# A minibinder against a HupH hydrogenase expression protein domain

The target is the bacterial HupH hydrogenase expression protein C-terminal domain-containing protein.

Target sequence: MQKLQDIAVRVEGKDSANPPVNHSNATPVMHEVLHSLKQLKERGVAATIDLKSIPFGPGDEEELLHHLGCGEVSIELQSLGKSRICETLYPGVWLIDHYNAAGERVALSLEINRVPEIVKSQPEDISDAIIRLEQQLNPDSSA

Starting binder sequence: NEEEEELIKQVLEVFEEVLEELGLDPEDFDSKIEFVDHEGELWALAYFFSKDGSYMIRIILAIGGKYARVVIRYGDKEYKLRIPLENQ

Backbone model:
Amino acid sequence: MQKLQDIAVRVEGKDSANPPVNHSNATPVMHEVLHSLKQLKERGVAATIDLKSIPFGPGDEEELLHHLGCGEVSIELQSLGKSRICETLYPGVWLIDHYNAAGERVALSLEINRVPEIVKSQPEDISDAIIRLEQQLNPDSSA
Amino acid sequence: NEEEEELIKQVLEVFEEVLEELGLDPEDFDSKIEFVDHEGELWALAYFFSKDGSYMIRIILAIGGKYARVVIRYGDKEYKLRIPLENQ
């Protein structure tokens, strides 16, 4: 439609002649990160960006991750496989990396949230902890 | 180039279809489209952000592909769609 043709569209031709890091500042994924941070700040709404679903060109994923960087917090979860969660240089932006038992990466995502959801204690686990602690603090005289 | 022009056409057709379903006006959106060589194929990665900041629409498709992968985010809701492309 003619209206859609009038949308201000910025089109980038792909050219690998200059693969330096400065191109990562223009990557469209970082625009999604910015939008998601604004939604988090303004509305308290978290978001997840599935990086495995993004069609990266050669070296683009590594460049994005390098630009995001490493912040002050690293978390390692031990469940059915290893999960690594790193705060990036952008507070509220978390890199989440999941591995299967064979050591293969099965998921890579960015979560825009104050605290990644997967690290939150589940209510059921908290209930179990209460029961265990009550038993320890009020020992059964039948022991 | 001709492949990039075709991808832009397809992205905009998908975007129009999404906006019609949502009852939204394309004039309310800003856009950014990037082309990438992914695993030897040309792909488009397109974002559309509403000017009031409430919507994000991401459209991903490859040259010659049969479907566009679409994500629509509004508030705390996220919709993932696969929209068939007009095959030519």
């Amino acid at each position: 439609m003619q209206k859609l043709q009038d949308i201000a569209v910025r089109v980038e031709g792909k050219d690998s002649a200059n693969p330096p890091v400065n191109h990562s500042n223009a990557t469209p994924v970082m625009h999604e990160v910015l939008h998601s941070l604004k939604q988090l700040k303004e509305r308290g709404v978290a978001a997840t960006i599935d990086l495995k679903s993004i069609p990266f060109g050669p070296g683009d994923e590594e460049e994005l991750l390098h630009h995001l960087g490493c912040g002050e917090v690293s978390i390692e979860l031990q469940s059915l496989g290893k999960s690594r969660i790193c705060e990036t240089l952008y507070p509220g932006v978390w890199l989440i990396d999941h591995y299967n038992a064979a050591g293969e990466r099965v998921a890579l995502s960015l979560e825009i949230n104050r605290v990644p959801e997967i690290v939150k204690s589940q209510p059921e686990d908290i209930s179990d902890a209460i029961i265990r602690l009550e038993q320890q603090l009020n020992p059964d005289s039948s022991a | 180039n001709e492949e990039e022009e075709e991808l832009i056409k397809q992205v905009l057709e998908v975007f129009e279809e999404v906006l019609e379903e949502l009852g939204l006006d394309p004039e309310d959106f800003d856009s950014k489209i990037e082309f990438v060589d992914h695993e030897g194929e040309l792909w488009a990665l397109a974002y559309f952000f509403s000017k009031d900041g409430s919507y994000m629409i991401r459209i991903i498709l490859a040259i010659g592909g049969k479907y566009a992968r679409v994500v629509i985010r509004y508030g705390d809701k996220e919709y993932k769609l696969r929209i068939p492309l007009e095959n030519q």

All structures and binding effects described here come from computation rather than measurement.

## The face of the binder's sheet

Step 1 makes the swaps Y47S/F49P/D76N in the binder, and predicted binding is greatly reduced. In the starting design, Tyr47 lies against target Pro28, Val29 and Glu32 and hydrogen-bonds to that glutamate. Binder Phe49 covers target His31, Glu32 and His35, while binder Asp76 touches target Val45. None of the replacements holds a steady contact, and the binder sits differently. Losing the aromatic rings probably matters, and proline may also distort the strand.

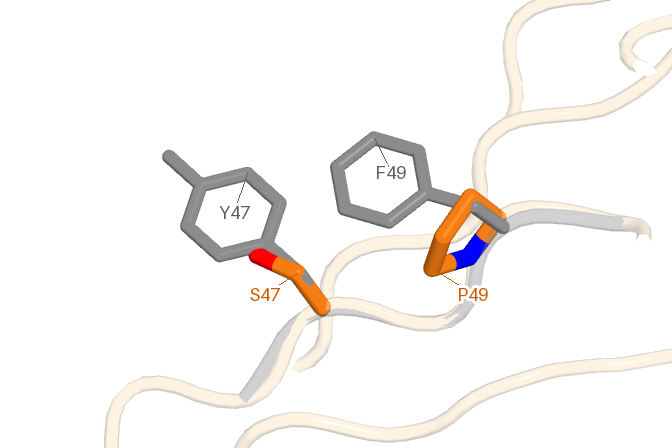
Y47S/F49P with the old binder laid onto the new pose and no target residue near enough to draw; close-ups show old side chains in gray, new ones in orange and target residues in blue. Throughout, dashed lines are the polar contacts of just the one model drawn; the text follows the consensus of the predictions, so the two can differ.

Step 2, K32Y/H38Y, leaves predicted binding essentially unchanged. Binder Tyr32 removes a positive charge near target Arg10 and lies against Arg10, Glu12 and His31. Binder Tyr38 keeps the histidine's contact with target Pro55 but loses its hydrogen bond to the Phe56 backbone. Gain and loss may cancel.

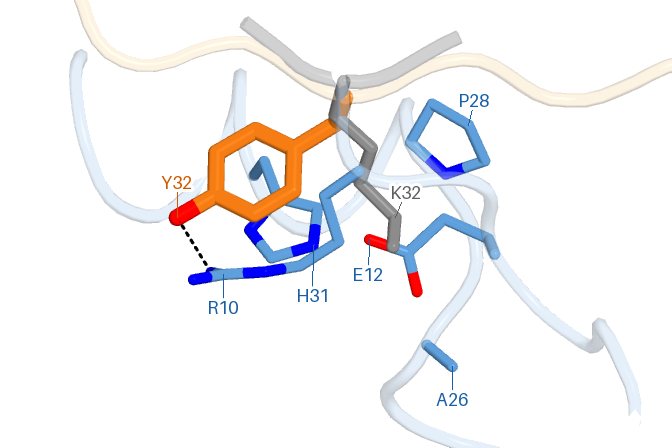
K32Y with target Arg10, Glu12, Ala26, Pro28 and His31.

With H38Y/D76T in step 3, the modelled interaction gets weaker. Binder Tyr38 again lacks the backbone hydrogen bond, and Thr76 still touches target Val45. Binder Tyr47 and Met56 slip off target Val29 and His35, respectively, although binder Gly53 gains a hydrogen bond to His35. The cost could come from Thr76, or from having Tyr38 without Tyr32 to offset it.

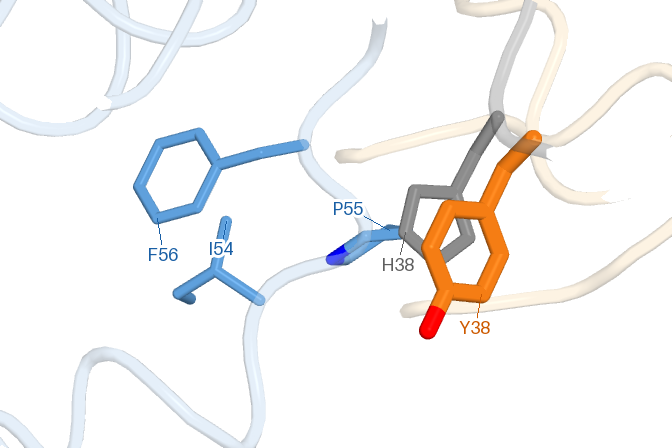
H38Y with target Ile54, Pro55 and Phe56.

Step 4, L45M/R58L, is computed to be strongly unfavorable. In the starting design, Leu45 rests on target Pro28, and Arg58 forms a salt bridge with target Glu32 while touching Ile54. The variant has no reliable placement, so its contacts cannot be read. Leucine cannot pair with a carboxylate, which makes the missing salt bridge a likely cause.

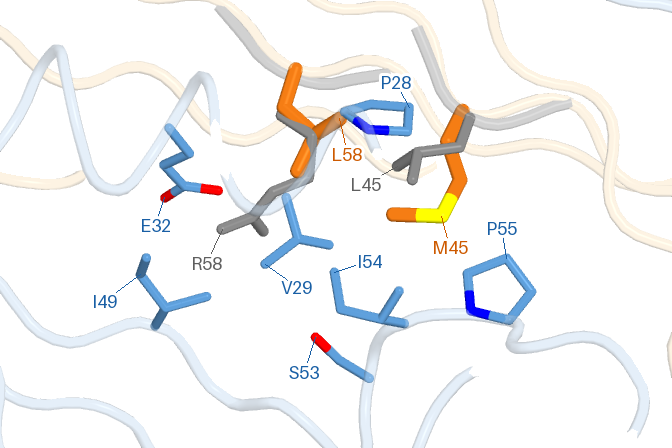
L45M/R58L laid onto the earlier design's pose, with target Pro28, Val29, Glu32, Ile49, Ser53, Ile54 and Pro55.

Step 5 introduces Y47L/R58D, and predicted binding falls sharply. Again the model cannot settle on a complex. Both swaps remove polar partners of target Glu32, and binder Asp58 would face it with a like charge. The starting design is still the current lead.

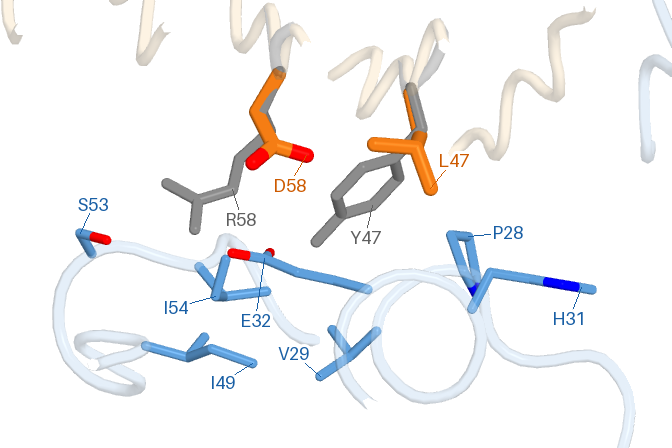
Y47L/R58D laid onto the earlier design's pose, with target Pro28, Val29, His31, Glu32, Ile49, Ser53 and Ile54.

## The first strand and its neighbors

In step 6, S31P/F35V, the modelled interaction gets stronger. Binder Ser31 gives up its hydrogen bond to the target Ala8 backbone, and the proline only grazes Glu12. Binder position 35 moves from target Val11 to Val21 and adds a backbone hydrogen bond to His23. Other contacts with target Met1, Ile7 and Val9 disappear. The strand seems better served by the target loop around Val21, though neither swap can be credited alone. This variant becomes the current lead.

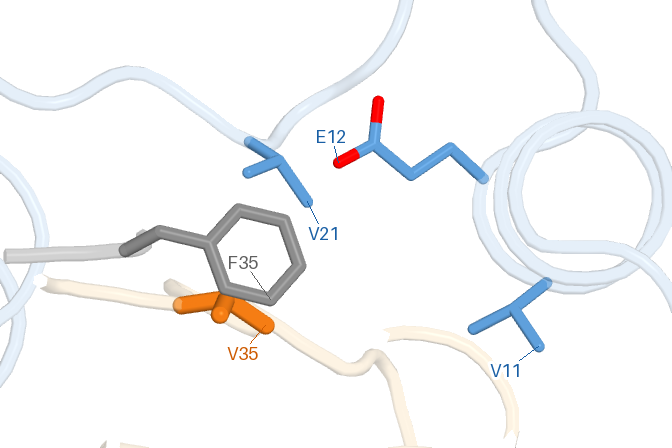
F35V with target Val11, Glu12 and Val21.

Step 7 applies P31S/E34Y, and predicted binding is reduced. The restored binder Ser31 merely brushes target Ile7. Binder Glu34 touches target Pro28 and sits near the like-charged Asp60, whereas Tyr34 spreads over Ala8, Arg10 and Pro28. The binder shifts, pulling Leu45 off target Ile54 and Tyr47 off target Val29. The larger ring may gain its contacts at the expense of the central fit.

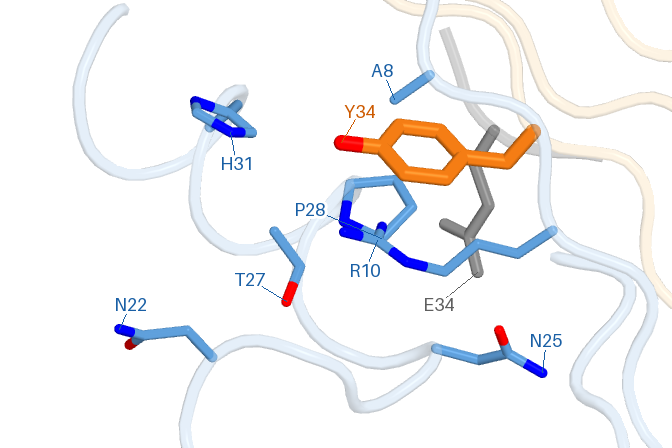
E34Y with target Ala8, Arg10, Asn22, Asn25, Thr27, Pro28 and His31.

Step 8, E4K/L45E/R69Q, is computed to be very unfavorable. In the current lead, Glu4 has no lasting contact and Arg69 only skims target Ser53, but Leu45 nestles against target Pro28 and Ile54. The variant yields no dependable pose. Placing a charge against that nonpolar patch is the most plausible problem.

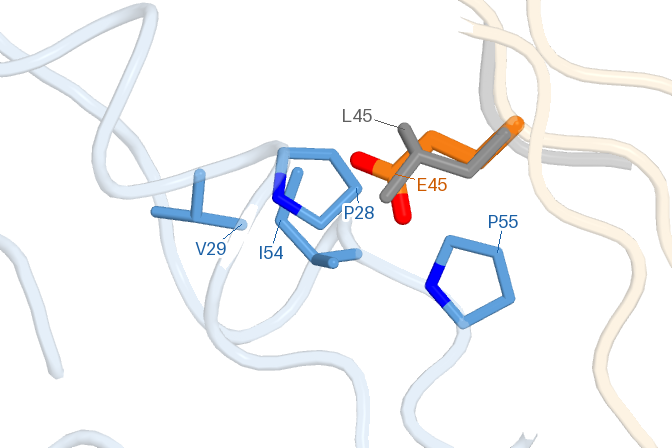
L45E laid onto the earlier design's pose, with target Pro28, Val29, Ile54 and Pro55.

For D25K/K32V/W43T in step 9, predicted binding is improved. Binder position 25 has no steady contact either way. Val32 keeps the lysine's contact with target His31 and adds Pro28, and Thr43 reaches target Pro55 as the tryptophan does. Binder Val36 trades target Pro55 for Asn25 and Gly57, binder Leu45 trades target Ile54 for Asn25, and binder Glu34 is no longer close to target Asp60. Smaller side chains may let the sheet settle more comfortably. All three swaps enter the current lead.

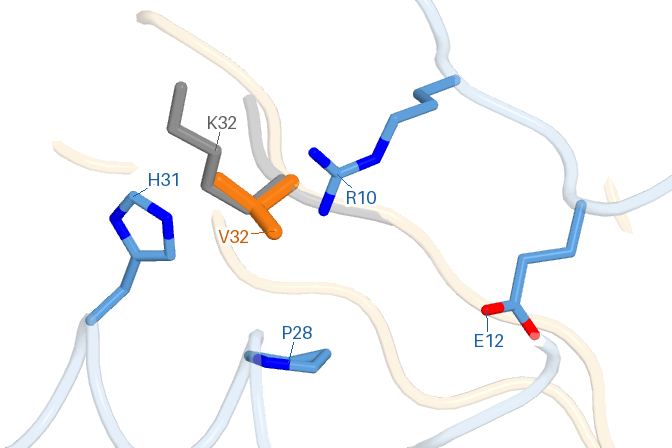
K32V with target Arg10, Glu12, Pro28 and His31.

## The rim and the center of the interface

Step 10, E5P/E27D/D76Q, is computed to be about neutral. Binder positions 5 and 27 make no persistent contact before or after. Gln76 touches target Val45 just as the aspartate does, so that contact appears not to need a charge.

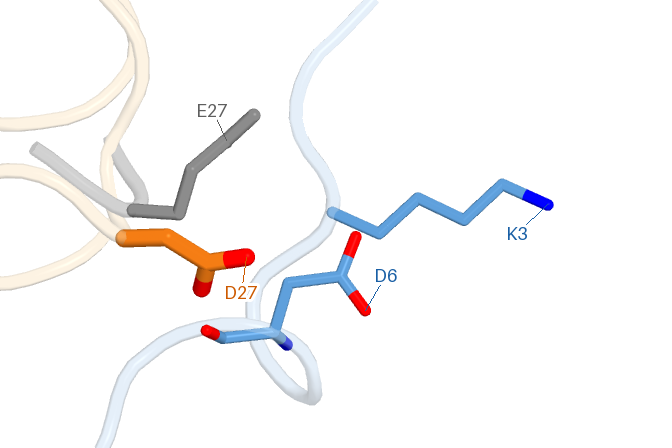
E27D with target Lys3 and Asp6.

With V32I/Y47F in step 11, the modelled interaction gets much weaker. Binder Ile32 retains target Pro28 and His31. Binder Phe47 still lies against target Pro28 and Glu32, but without a hydroxyl it cannot hydrogen-bond to the glutamate. Covering a carboxylate while removing its partner is costly and could explain the drop, although the extra bulk of Ile32 may contribute.

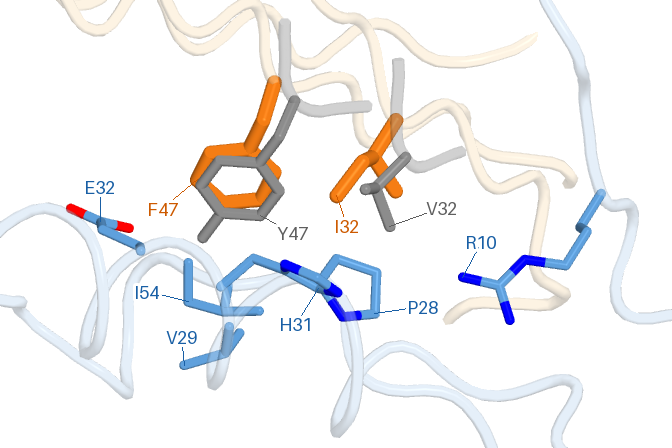
Y47F and V32I with target Arg10, Pro28, Val29, His31, Glu32 and Ile54.

Step 12 brings I8W/Y47M/D76W, and predicted binding is reduced. Binder Trp8 keeps the contact with target Val9, and Trp76 extends from target Val45 to Gly44. Binder Met47 preserves the packing on target Pro28 and Glu32 but lacks the hydrogen bond. That bond is missing from every replacement at position 47, which suggests that packing alone is insufficient there.

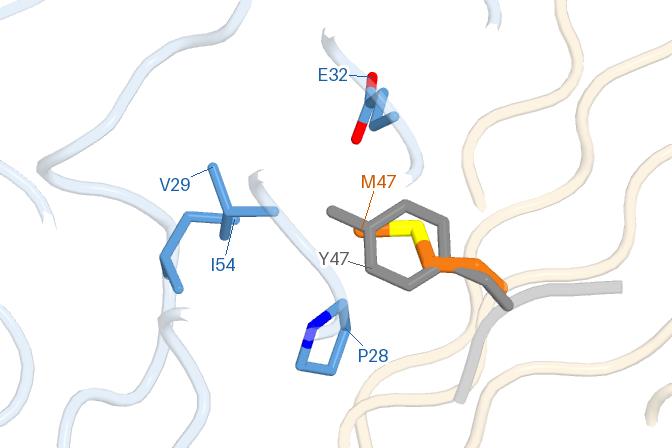
Y47M with target Pro28, Val29, Glu32 and Ile54.

## Along the target's loops

Step 13, E16K/E34G, is computed to be favorable. Binder position 16 has no steady contact with either side chain. Gly34 gives up the glutamate's packing on target Pro28 and only lightly touches Val21, Asn22, Asn25 and Pro28. The binder shifts, and its Ile33 forms new hydrogen bonds with target Asn22, including backbone to backbone. Binder Val35 gains contact with target Val21, while binder Arg58 leaves target Ile54. Removing the side chain plausibly lets the strand approach the loop, though the swaps are not separated. The current lead takes both.

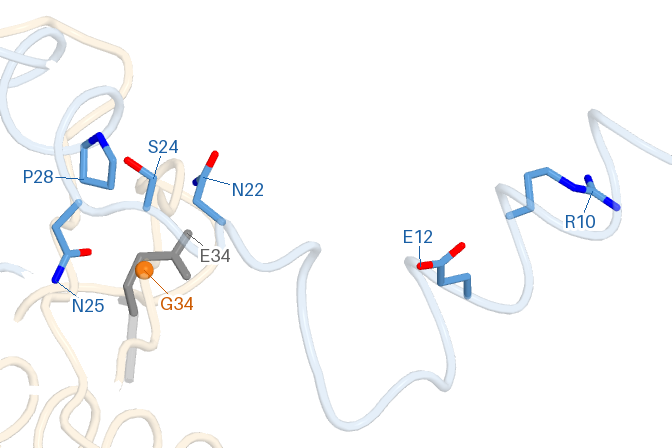
E34G with target Arg10, Glu12, Asn22, Ser24, Asn25 and Pro28.

After I8V/D76P in step 14, predicted binding is unchanged. Binder position 8 exchanges target Val21 for Asn18, and binder Glu4 picks up Val21. Pro76 stays on target Val45. The swaps seem only to redistribute contacts at the rim.

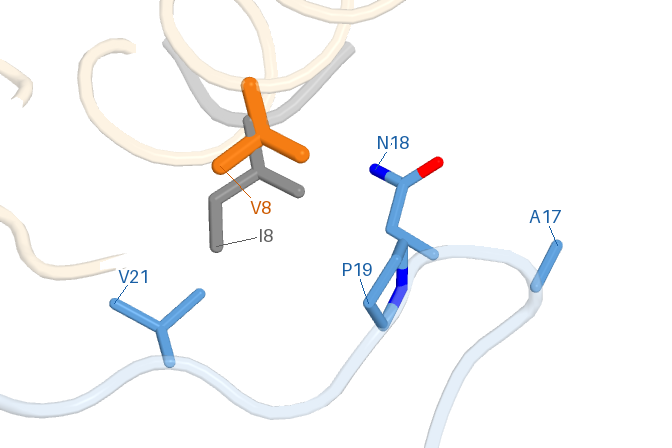
I8V with target Ala17, Asn18, Pro19 and Val21.

Step 15, H38L/G53L, leaves the modelled interaction about as strong. Binder Leu38 holds target Pro55 but loses the hydrogen bond to Phe56. Binder Leu53 keeps the backbone hydrogen bond to target Gln39 and adds contact with Lys38. As in step 2, new packing may offset the lost histidine bond.

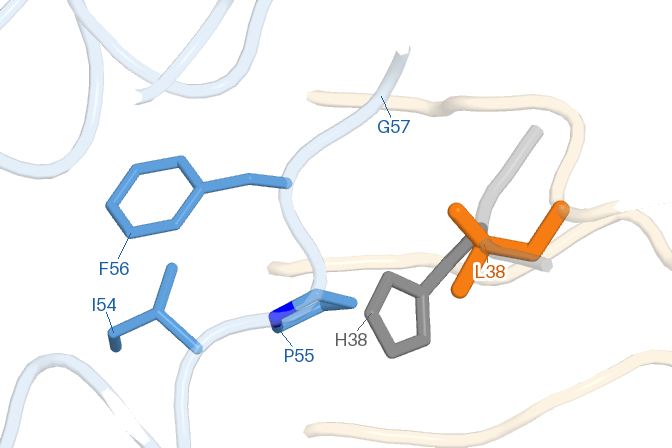
H38L with target Ile54, Pro55, Phe56 and Gly57.

Step 16 swaps in I33Y/V35I, with no clear change in predicted binding. Binder Tyr33 adds target Val21 to the existing Pro19 contact, and binder Ile35 remains on Val21. Both keep their backbone pairing with target Asn22, which may explain why the side chains make little difference.

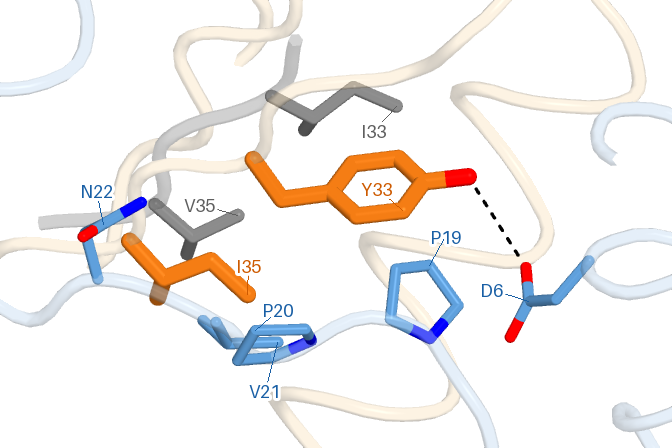
I33Y and V35I with target Asp6, Pro19, Pro20, Val21 and Asn22.

Step 17, I8L/A44S, is also computed to be roughly neutral. Binder Leu8 reaches target Asn18 and Pro19 as well as Val21, and Ser44 grazes target Pro55 just as the alanine does. The broader contact brings no evident benefit.

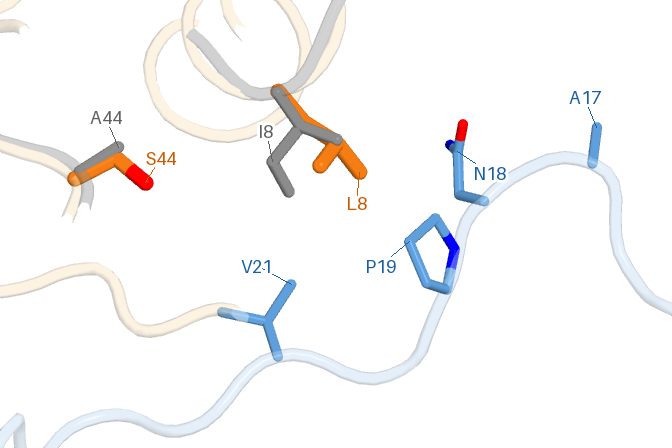
I8L and A44S with target Ala17, Asn18, Pro19 and Val21.

## What the target wants from a binder

The best design overall comes from step 13 and carries E16K/D25K/S31P/K32V/E34G/F35V/W43T. Its predicted binding is greatly improved over the start, and its interface is modelled with confidence.

Final binder sequence: NEEEEELIKQVLEVFKEVLEELGLKPEDFDPVIGVVDHEGELTALAYFFSKDGSYMIRIILAIGGKYARVVIRYGDKEYKLRIPLENQ

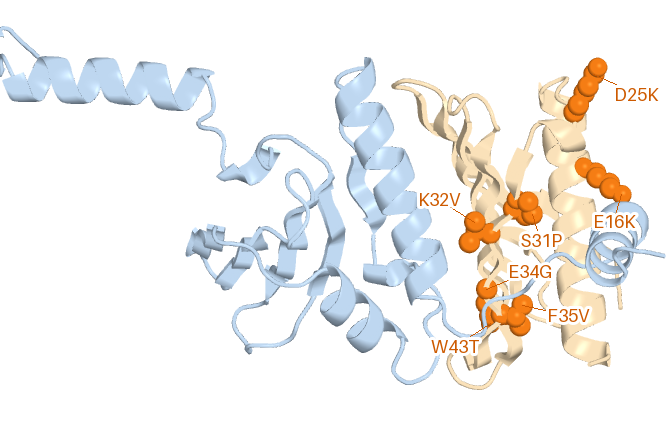
The whole final complex, with the target in pale blue, the binder in pale orange and side chains that differ from the start as orange spheres.

The predictions favor a binder organized around target Glu32, with a hydrogen bond from binder Tyr47 and salt bridges from Arg58 and Arg73. Binder Phe49 and Met56 supply aromatic and nonpolar cover beside it, reaching target His35. Binder Leu45 and Ile60 suit the nonpolar patch around target Pro55, where the small Thr43 also suffices and His38 adds a hydrogen bond to the target Phe56 backbone.

Along the binder's first strand, the predictions favor compact residues: Pro31, Val32, Gly34 and Val35. In this arrangement, the backbone at positions 33 and 35 pairs with target Asn22, and their hydrophobic side chains meet target Pro19 and Val21. Those side chains, like positions 8 and 76 at the rim, tolerate some variation, but extra contacts there bring no predicted gain.

The predictions argue against removing the Tyr47 hydroxyl or the Arg58 charge, putting an acid at position 45 or proline at 49, and adding bulk at 34. Because every step combines swaps, these preferences for single positions remain inferences.